Client: The target is a GIY-YIG nuclease family protein from Gammaproteobacteria: MYIFQDKATGAVLYIGEAHSQDLKQRITQNFAPNDTGGTFRKDWCDKEKKEFTQFKEALQHWLIRAILIETESKDLIRAIEETFISELKPKYNKFVGRPSVG

The starting minibinder is: MEIELPEGKVEVYPEEDEDDGNVYLVPDTKDKKLREKAIVRILLMSFLYGAEEMIIKEKKGIFYVRLIN

A model of the two together, with the target as the first chain:
């Protein structure tokens, strides 16, 4: 699981799902303007009505935090994601209480 | 340390993983559902206190949490 957070305010912006081994790939898909796997980039640009250039400028103000989940327990993975989304209320996830597909 | 859940209190103790040598937080309960809830609580609180990375590891049916600064 990966989390985008504003450095200055501490606001949680986006919570994305990835297997630990795919975490870097899933995050970096957002840094290419046309990669369809860049779900956070797409959702941010849609919500802010802005383009990739402005997303890239905004990235300078964010940090990325990670939870490495080395288990196949779907119940635990879901419980972590649901709890983090419901408690942190990330601004750019499309559904409150349901993890976004990263 | 101790985690308080609606279902009750769960003791949490540090344990060294023999394979990687790292120290992990282990909920001291045999109830699988209670253990999972304790892990979720540990992760959320650790995130709120500023832990940069967290690892959840499963070994022999036991879940381990490591905080990385």
């Amino acid at each position: 699981m990966y989390i985008f957070q504003d450095k200055a305010t501490g606001a949680v912006l986006y919570i994305g799902e990835a297997h630990s081994q795919d975490l870097k790939q899933r995050i970096t898909q957002n840094f290419a303007p046309n990669d369809t796997g860049g779900t956070f980039r797409k959702d941010w640009c849609d919500k802010e009505k802005k383009e990739f250039t402005q997303f890239k400028e905004a990235l300078q103000h964010w940090l990325i935090r990670a939870i490495l989940i080395e288990t196949e327990s779907k119940d635990l993975i879901r419980a972590i994601e649901e709890t983090f989304i419901s408690e942190l209320k990330p601004k750019y996830n499309k559904f409150v209480g349901r993890p976004s597909v990263g | 340390m101790e985690i308080e859940l609606p279902e009750g209190k769960v003791e949490v103790y540090p344990e060294e993983d023999e394979d990687d040598g790292n120290v992990y937080l282990v909920p001291d309960t045999k109830d699988k559902k209670l253990r999972e809830k304790a892990i979720v609580r540990i992760l959320l609180m650790s995130f709120l206190y500023g832990a940069e990375e967290m690892i959840i590891k499963e070994k022999k049916g036991i879940f381990y949490v490591r905080l990385i600064n």

Consultant: Every structure and binding outcome here is a computed prediction, not a measurement.

Client: What about E53I with I56V in the binder's edge strand? E53 grazes target A66, while I56 touches target I69 and I80 and makes backbone hydrogen bonds to L68 and E70.

Consultant: Computed binding goes up, and this variant becomes the parent sequence. I53 rests against target L68, and V56 keeps only the backbone bonds. The new hydrophobic contact may outweigh those lost, though neither swap is isolated.

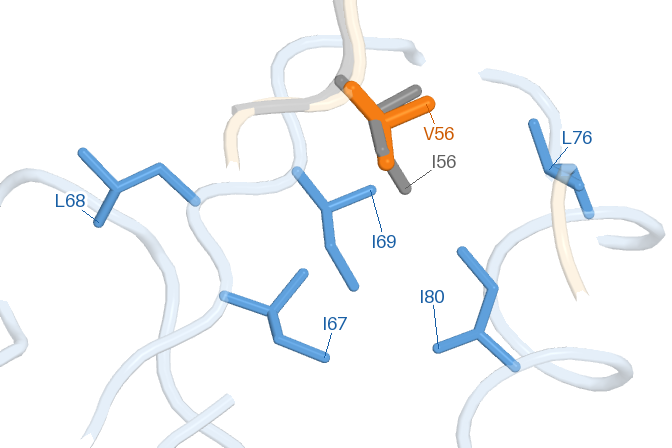
I56V near target I69 and I80, with the old side chain gray, the new one orange and target residues blue. In every panel, a dashed line is a polar contact in that particular model; the text follows the consensus of the predictions, so the two can differ.

Client: And L43M with F47L in the binder's helix? L43 contacts target I67, I80 and F84, and F47 sits among target I3, V12, R65, F84 and L88.

Consultant: The pair ranks far lower, with no reliable placement on the target. Both swaps stay hydrophobic, so shape probably matters, but either could be responsible.

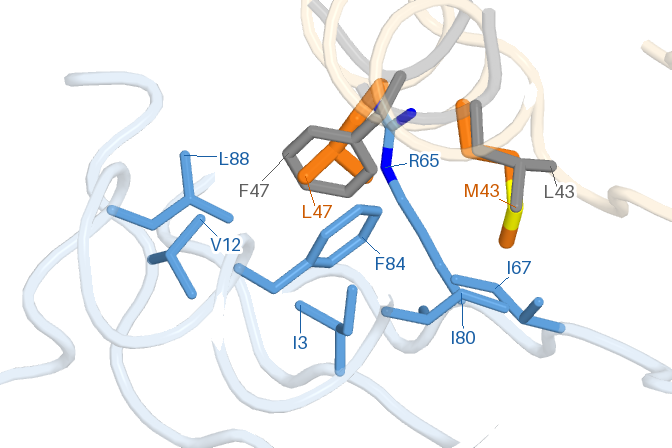
L43M and F47L near target I67, F84 and L88.

Client: How about E36Q with F63V? Helix residue E36 touches target L76, and strand residue F63 touches target T71, S73 and L76.

Consultant: They are predicted to be harmless, with no real gain, so the parent sequence stays. Q36 adds target A79, while V63 retains only L76. The ring may be dispensable, or the effects may cancel.

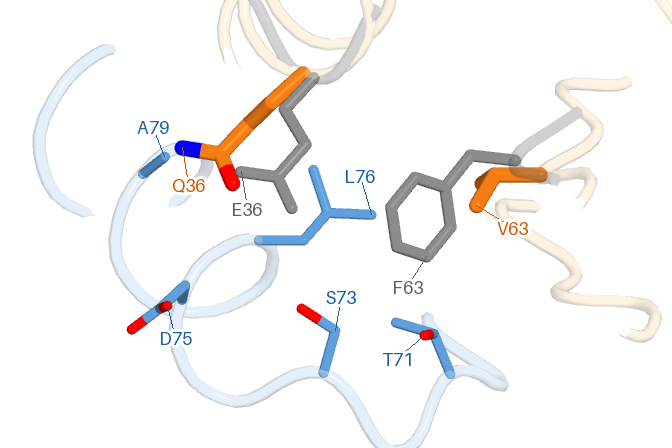
E36Q and F63V near target T71, L76 and A79.

Client: What does L43E do where leucine meets target I67, I80 and F84?

Consultant: Predicted binding is weaker. E43 reaches only F84, and binder L44 loses target L88, although the binder's strand gains contacts with target I69 and E70. Burying a charge among hydrophobic residues is probably costly.

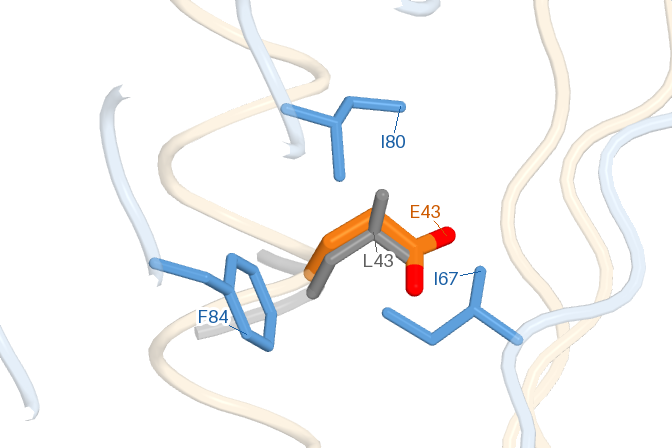
L43E beside target I67, I80 and F84.

Client: And E52D, where the binder's strand makes a backbone hydrogen bond to target A66?

Consultant: It scores level with the parent sequence and is not kept. D52 preserves both the bond and the charge, so side-chain length seems to matter little.

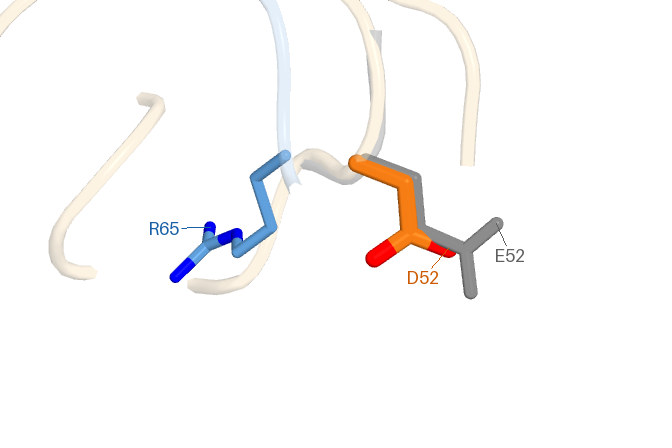
E52D near target R65.

Client: What about E36V with I39W in the helix? E36 rests on target L76, which I39 just brushes.

Consultant: Together they score far below the parent sequence, and the model cannot settle on a bound arrangement. Tryptophan may crowd the interface, and valine is a poor helix former, but their effects cannot be separated.

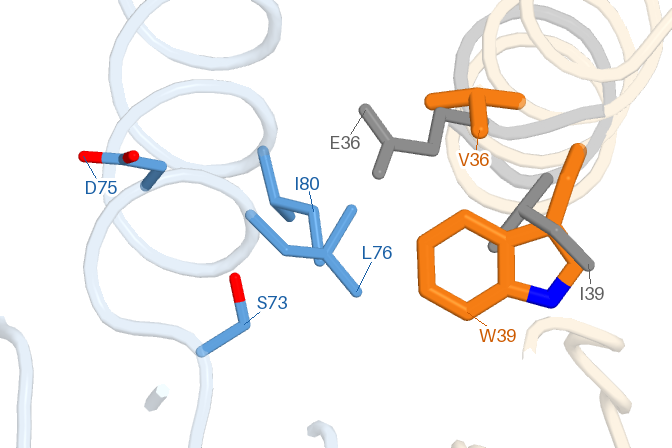
E36V and I39W near target D75, L76 and I80.

Client: How about F47I with I55V? F47 fills the patch around target V12, F84 and L88, and strand residue I55 touches target L68 and E70.

Consultant: This is predicted to be very harmful, leaving no trustworthy complex. Both variants that remove F47 fare badly, suggesting the patch favors a broad ring, though each includes another swap.

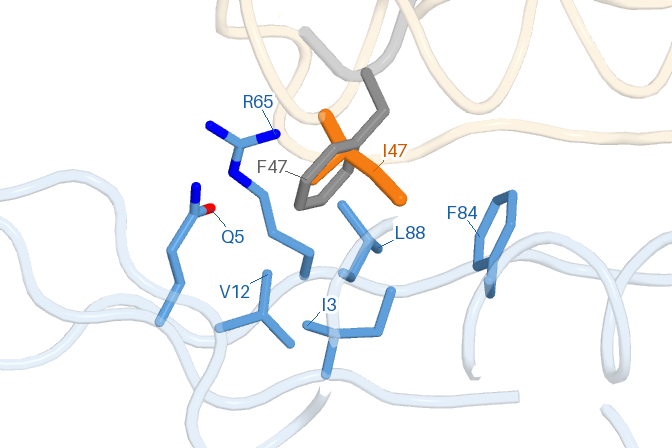
F47I among target I3, V12, R65, F84 and L88.

Client: And M54F? This strand methionine touches target I67 and makes backbone bonds to target A66 and L68.

Consultant: Computed binding goes down. F54 keeps I67 and the L68 bond, but both it and binder E52 lose their bonds to A66. The rigid ring may pry that end of the strand pairing open.

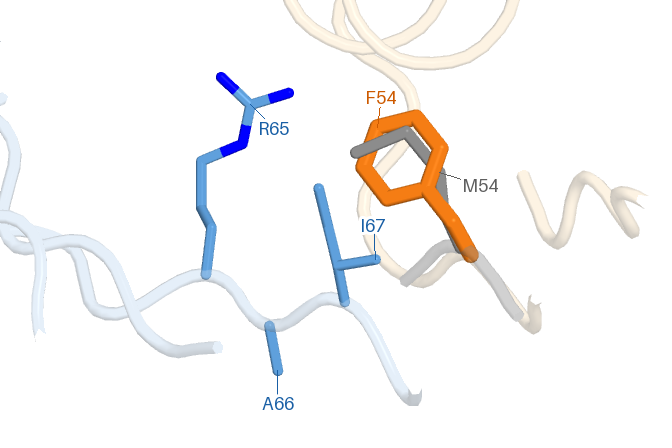
M54F beside target A66 and I67.

Client: What happens with L48Y, where the helix leucine only skims target L88?

Consultant: The variant ranks higher and becomes the parent sequence. Y48 lies against L88, while binder L44 loses that contact. The larger ring plausibly covers this hydrophobic edge better, leaving its hydroxyl free to face water.

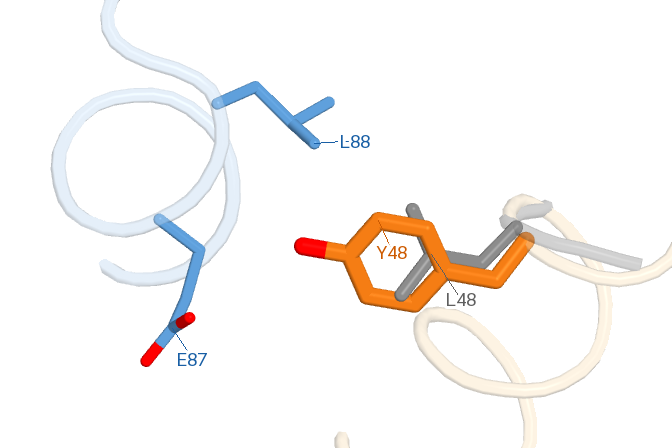
L48Y beside target E87 and L88.

Client: What about L43A, shortening the side chain that meets target I67, I80 and F84?

Consultant: It scores below the parent sequence. A43 touches only F84. Binder M54 picks up target F84 and binder V56 picks up target I80, but these apparently cannot make up for leucine's missing bulk.

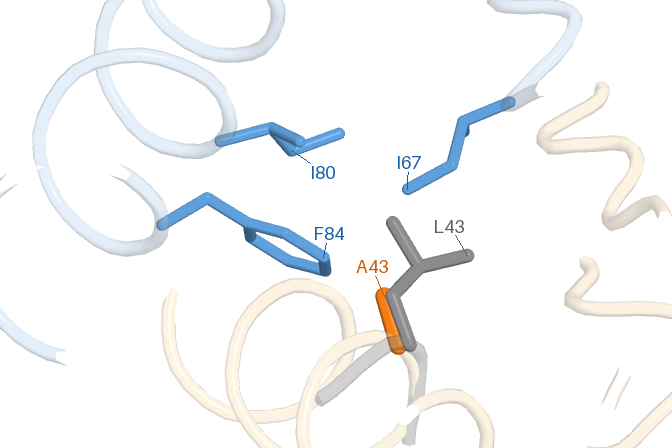
L43A facing target I67, I80 and F84.

Client: And M54T, replacing the methionine that lies against target I67?

Consultant: That swap is predicted to be harmful. T54 holds both backbone bonds but loses I67. Considering M54F too, methionine seems to offer enough reach for I67 and enough flexibility to preserve the pairing.

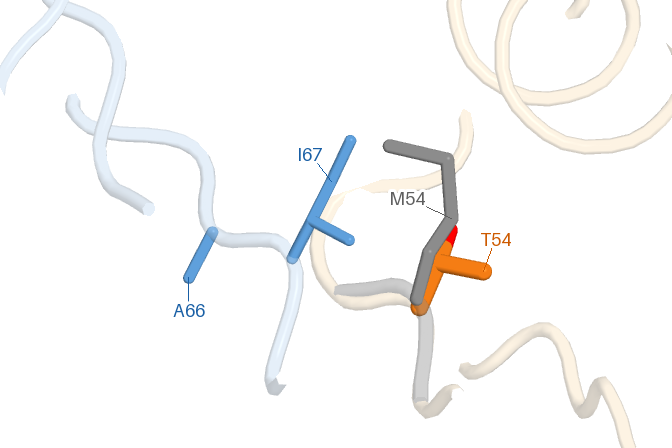
M54T beside target A66 and I67.

Client: How does A51L fare? This loop alanine hydrogen-bonds to target R65 through its backbone.

Consultant: Predicted binding is weaker. L51 keeps the bond and gains nothing. The contacts do not explain the drop, though the loop may prefer a small residue.

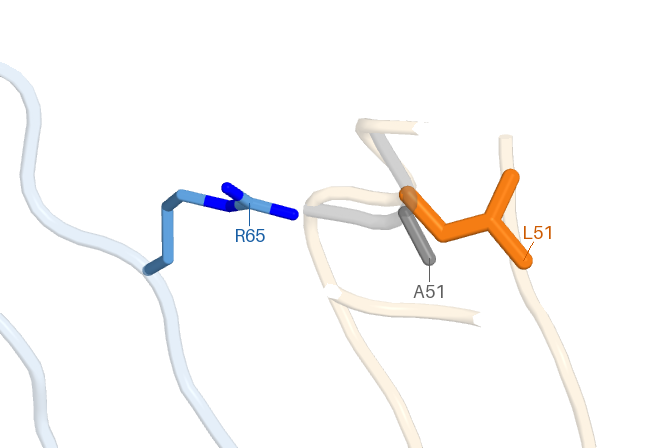
A51L near target R65.

Client: And G50H in the same loop, where glycine scarcely reaches target R65?

Consultant: It ranks lower. H50 is just as marginally in touch with R65, so the cause may lie within the binder, since glycine allows turns that other residues find strained.

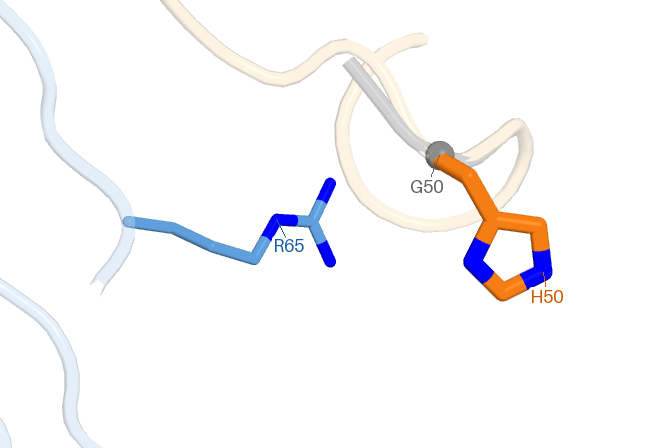
G50H near target R65.

Client: What about S46G, at a helix serine that only grazes target R65?

Consultant: Computed binding goes up, and the swap joins the parent sequence. G46 still makes only glancing contact with R65, so the contacts offer no explanation. Glycine usually destabilizes helices, so I would not generalize from this.

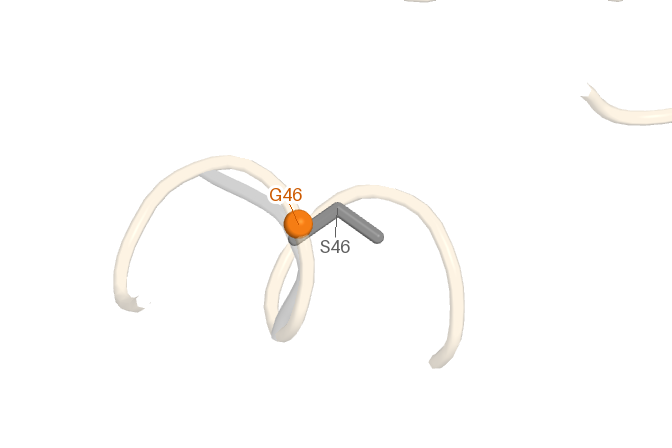
S46G, with no target residue close enough to be drawn.

Client: How about E36I with A51W? E36 touches target L76 and the like-charged D75, and A51 has its backbone bond to target R65.

Consultant: The variant scores below the parent sequence, despite removing the charge clash. I36 and W51 keep those contacts. Binder F63 gains target S73, but binder E58 loses a backbone bond to target E70. Bulk at position 51 could be the problem, as with A51L, but neither swap is isolated.

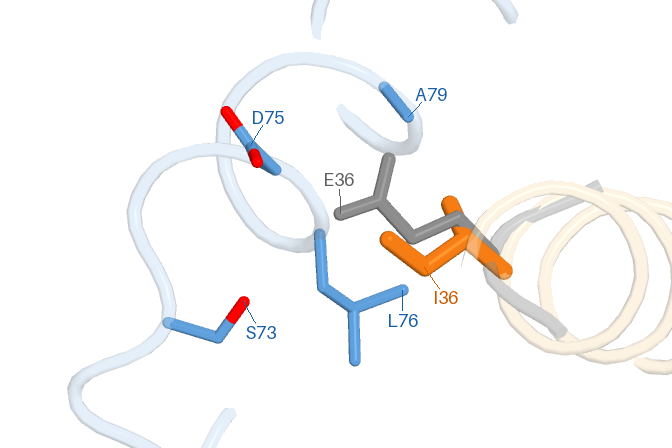
E36I near target D75, L76 and A79.

Client: And I55F with V56A in the strand? I55 touches target L68, and V56 makes backbone bonds to target L68 and E70.

Consultant: Predicted binding is much weaker. Those contacts survive, but binder K32 loses its salt bridge to target D75, and binder E36 also leaves D75. Removing two beta-branched residues, which suit strands, may shift the binder, though either swap could dominate.

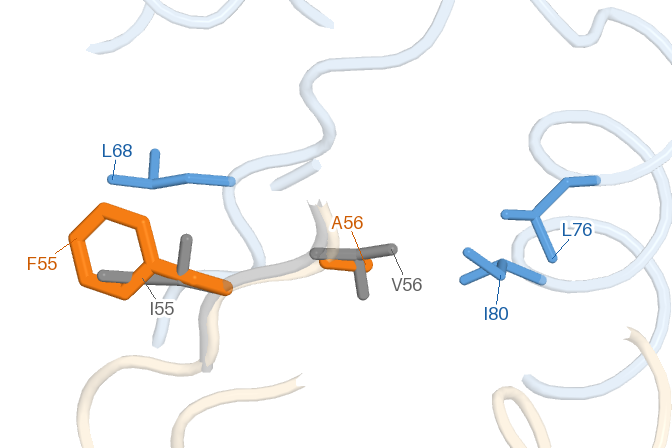
I55F and V56A near target L68, L76 and I80.

Client: What does L43R do at the leucine facing target I67, I80 and F84?

Consultant: It ranks far lower, and no dependable binding position emerges. A long, charged side chain probably cannot be buried here, consistent with leucine outperforming both glutamate and alanine.

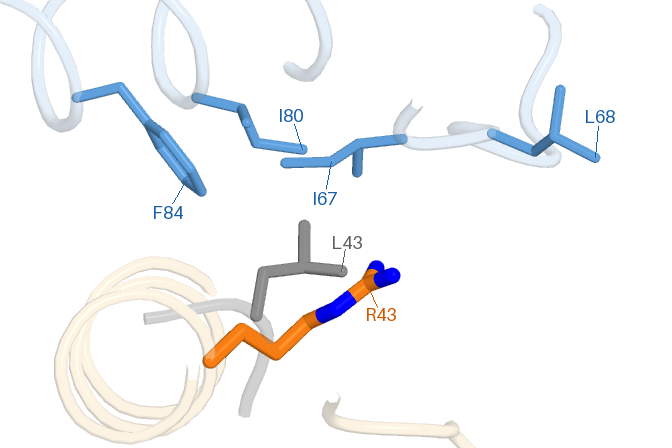
L43R near target I67, I80 and F84.

Client: Which design comes out best?

Consultant: The one carrying S46G, L48Y, E53I and I56V, which ranks far higher than the start and has a confidently predicted interface: MEIELPEGKVEVYPEEDEDDGNVYLVPDTKDKKLREKAIVRILLMGFYYGAEIMIVKEKKGIFYVRLIN

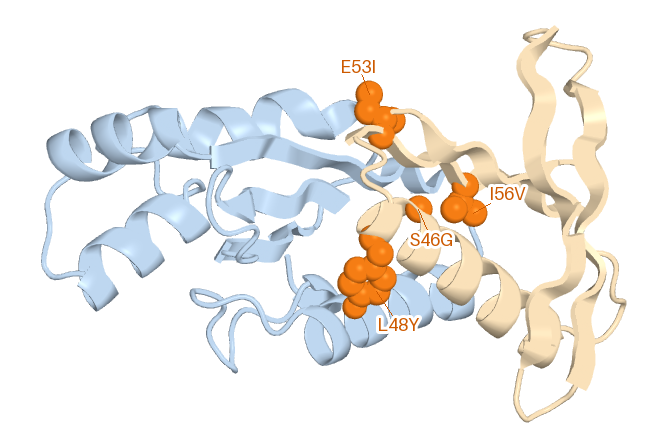
The final complex, with the target pale blue, the binder pale orange and side chains that differ from the start as orange spheres.

Client: So what does this target want from a binder?

Consultant: The predictions favor a hydrophobic helix face alongside a paired strand. On the binder's helix, they favor leucine at 43 against target I67, I80 and F84, tyrosine at 48 over target L88, and probably phenylalanine at 47 among target I3, V12, F84 and L88. Binder V40 and L44 extend that face, and K32 pairs with target D75, though none of these three is varied.

The binder's strand hydrogen-bonds to the backbone of target A66, L68 and E70. There the predictions favor methionine at 54 against target I67 and, less certainly, beta-branched hydrophobic residues at 53, 55 and 56. They also favor small residues at binder positions 46, 50 and 51, near target R65. The changes to avoid in the binder are a charge or a cavity at 43, a ring or a short polar side chain at 54, bulk in the 50–51 loop and, probably, loss of the ring at 47.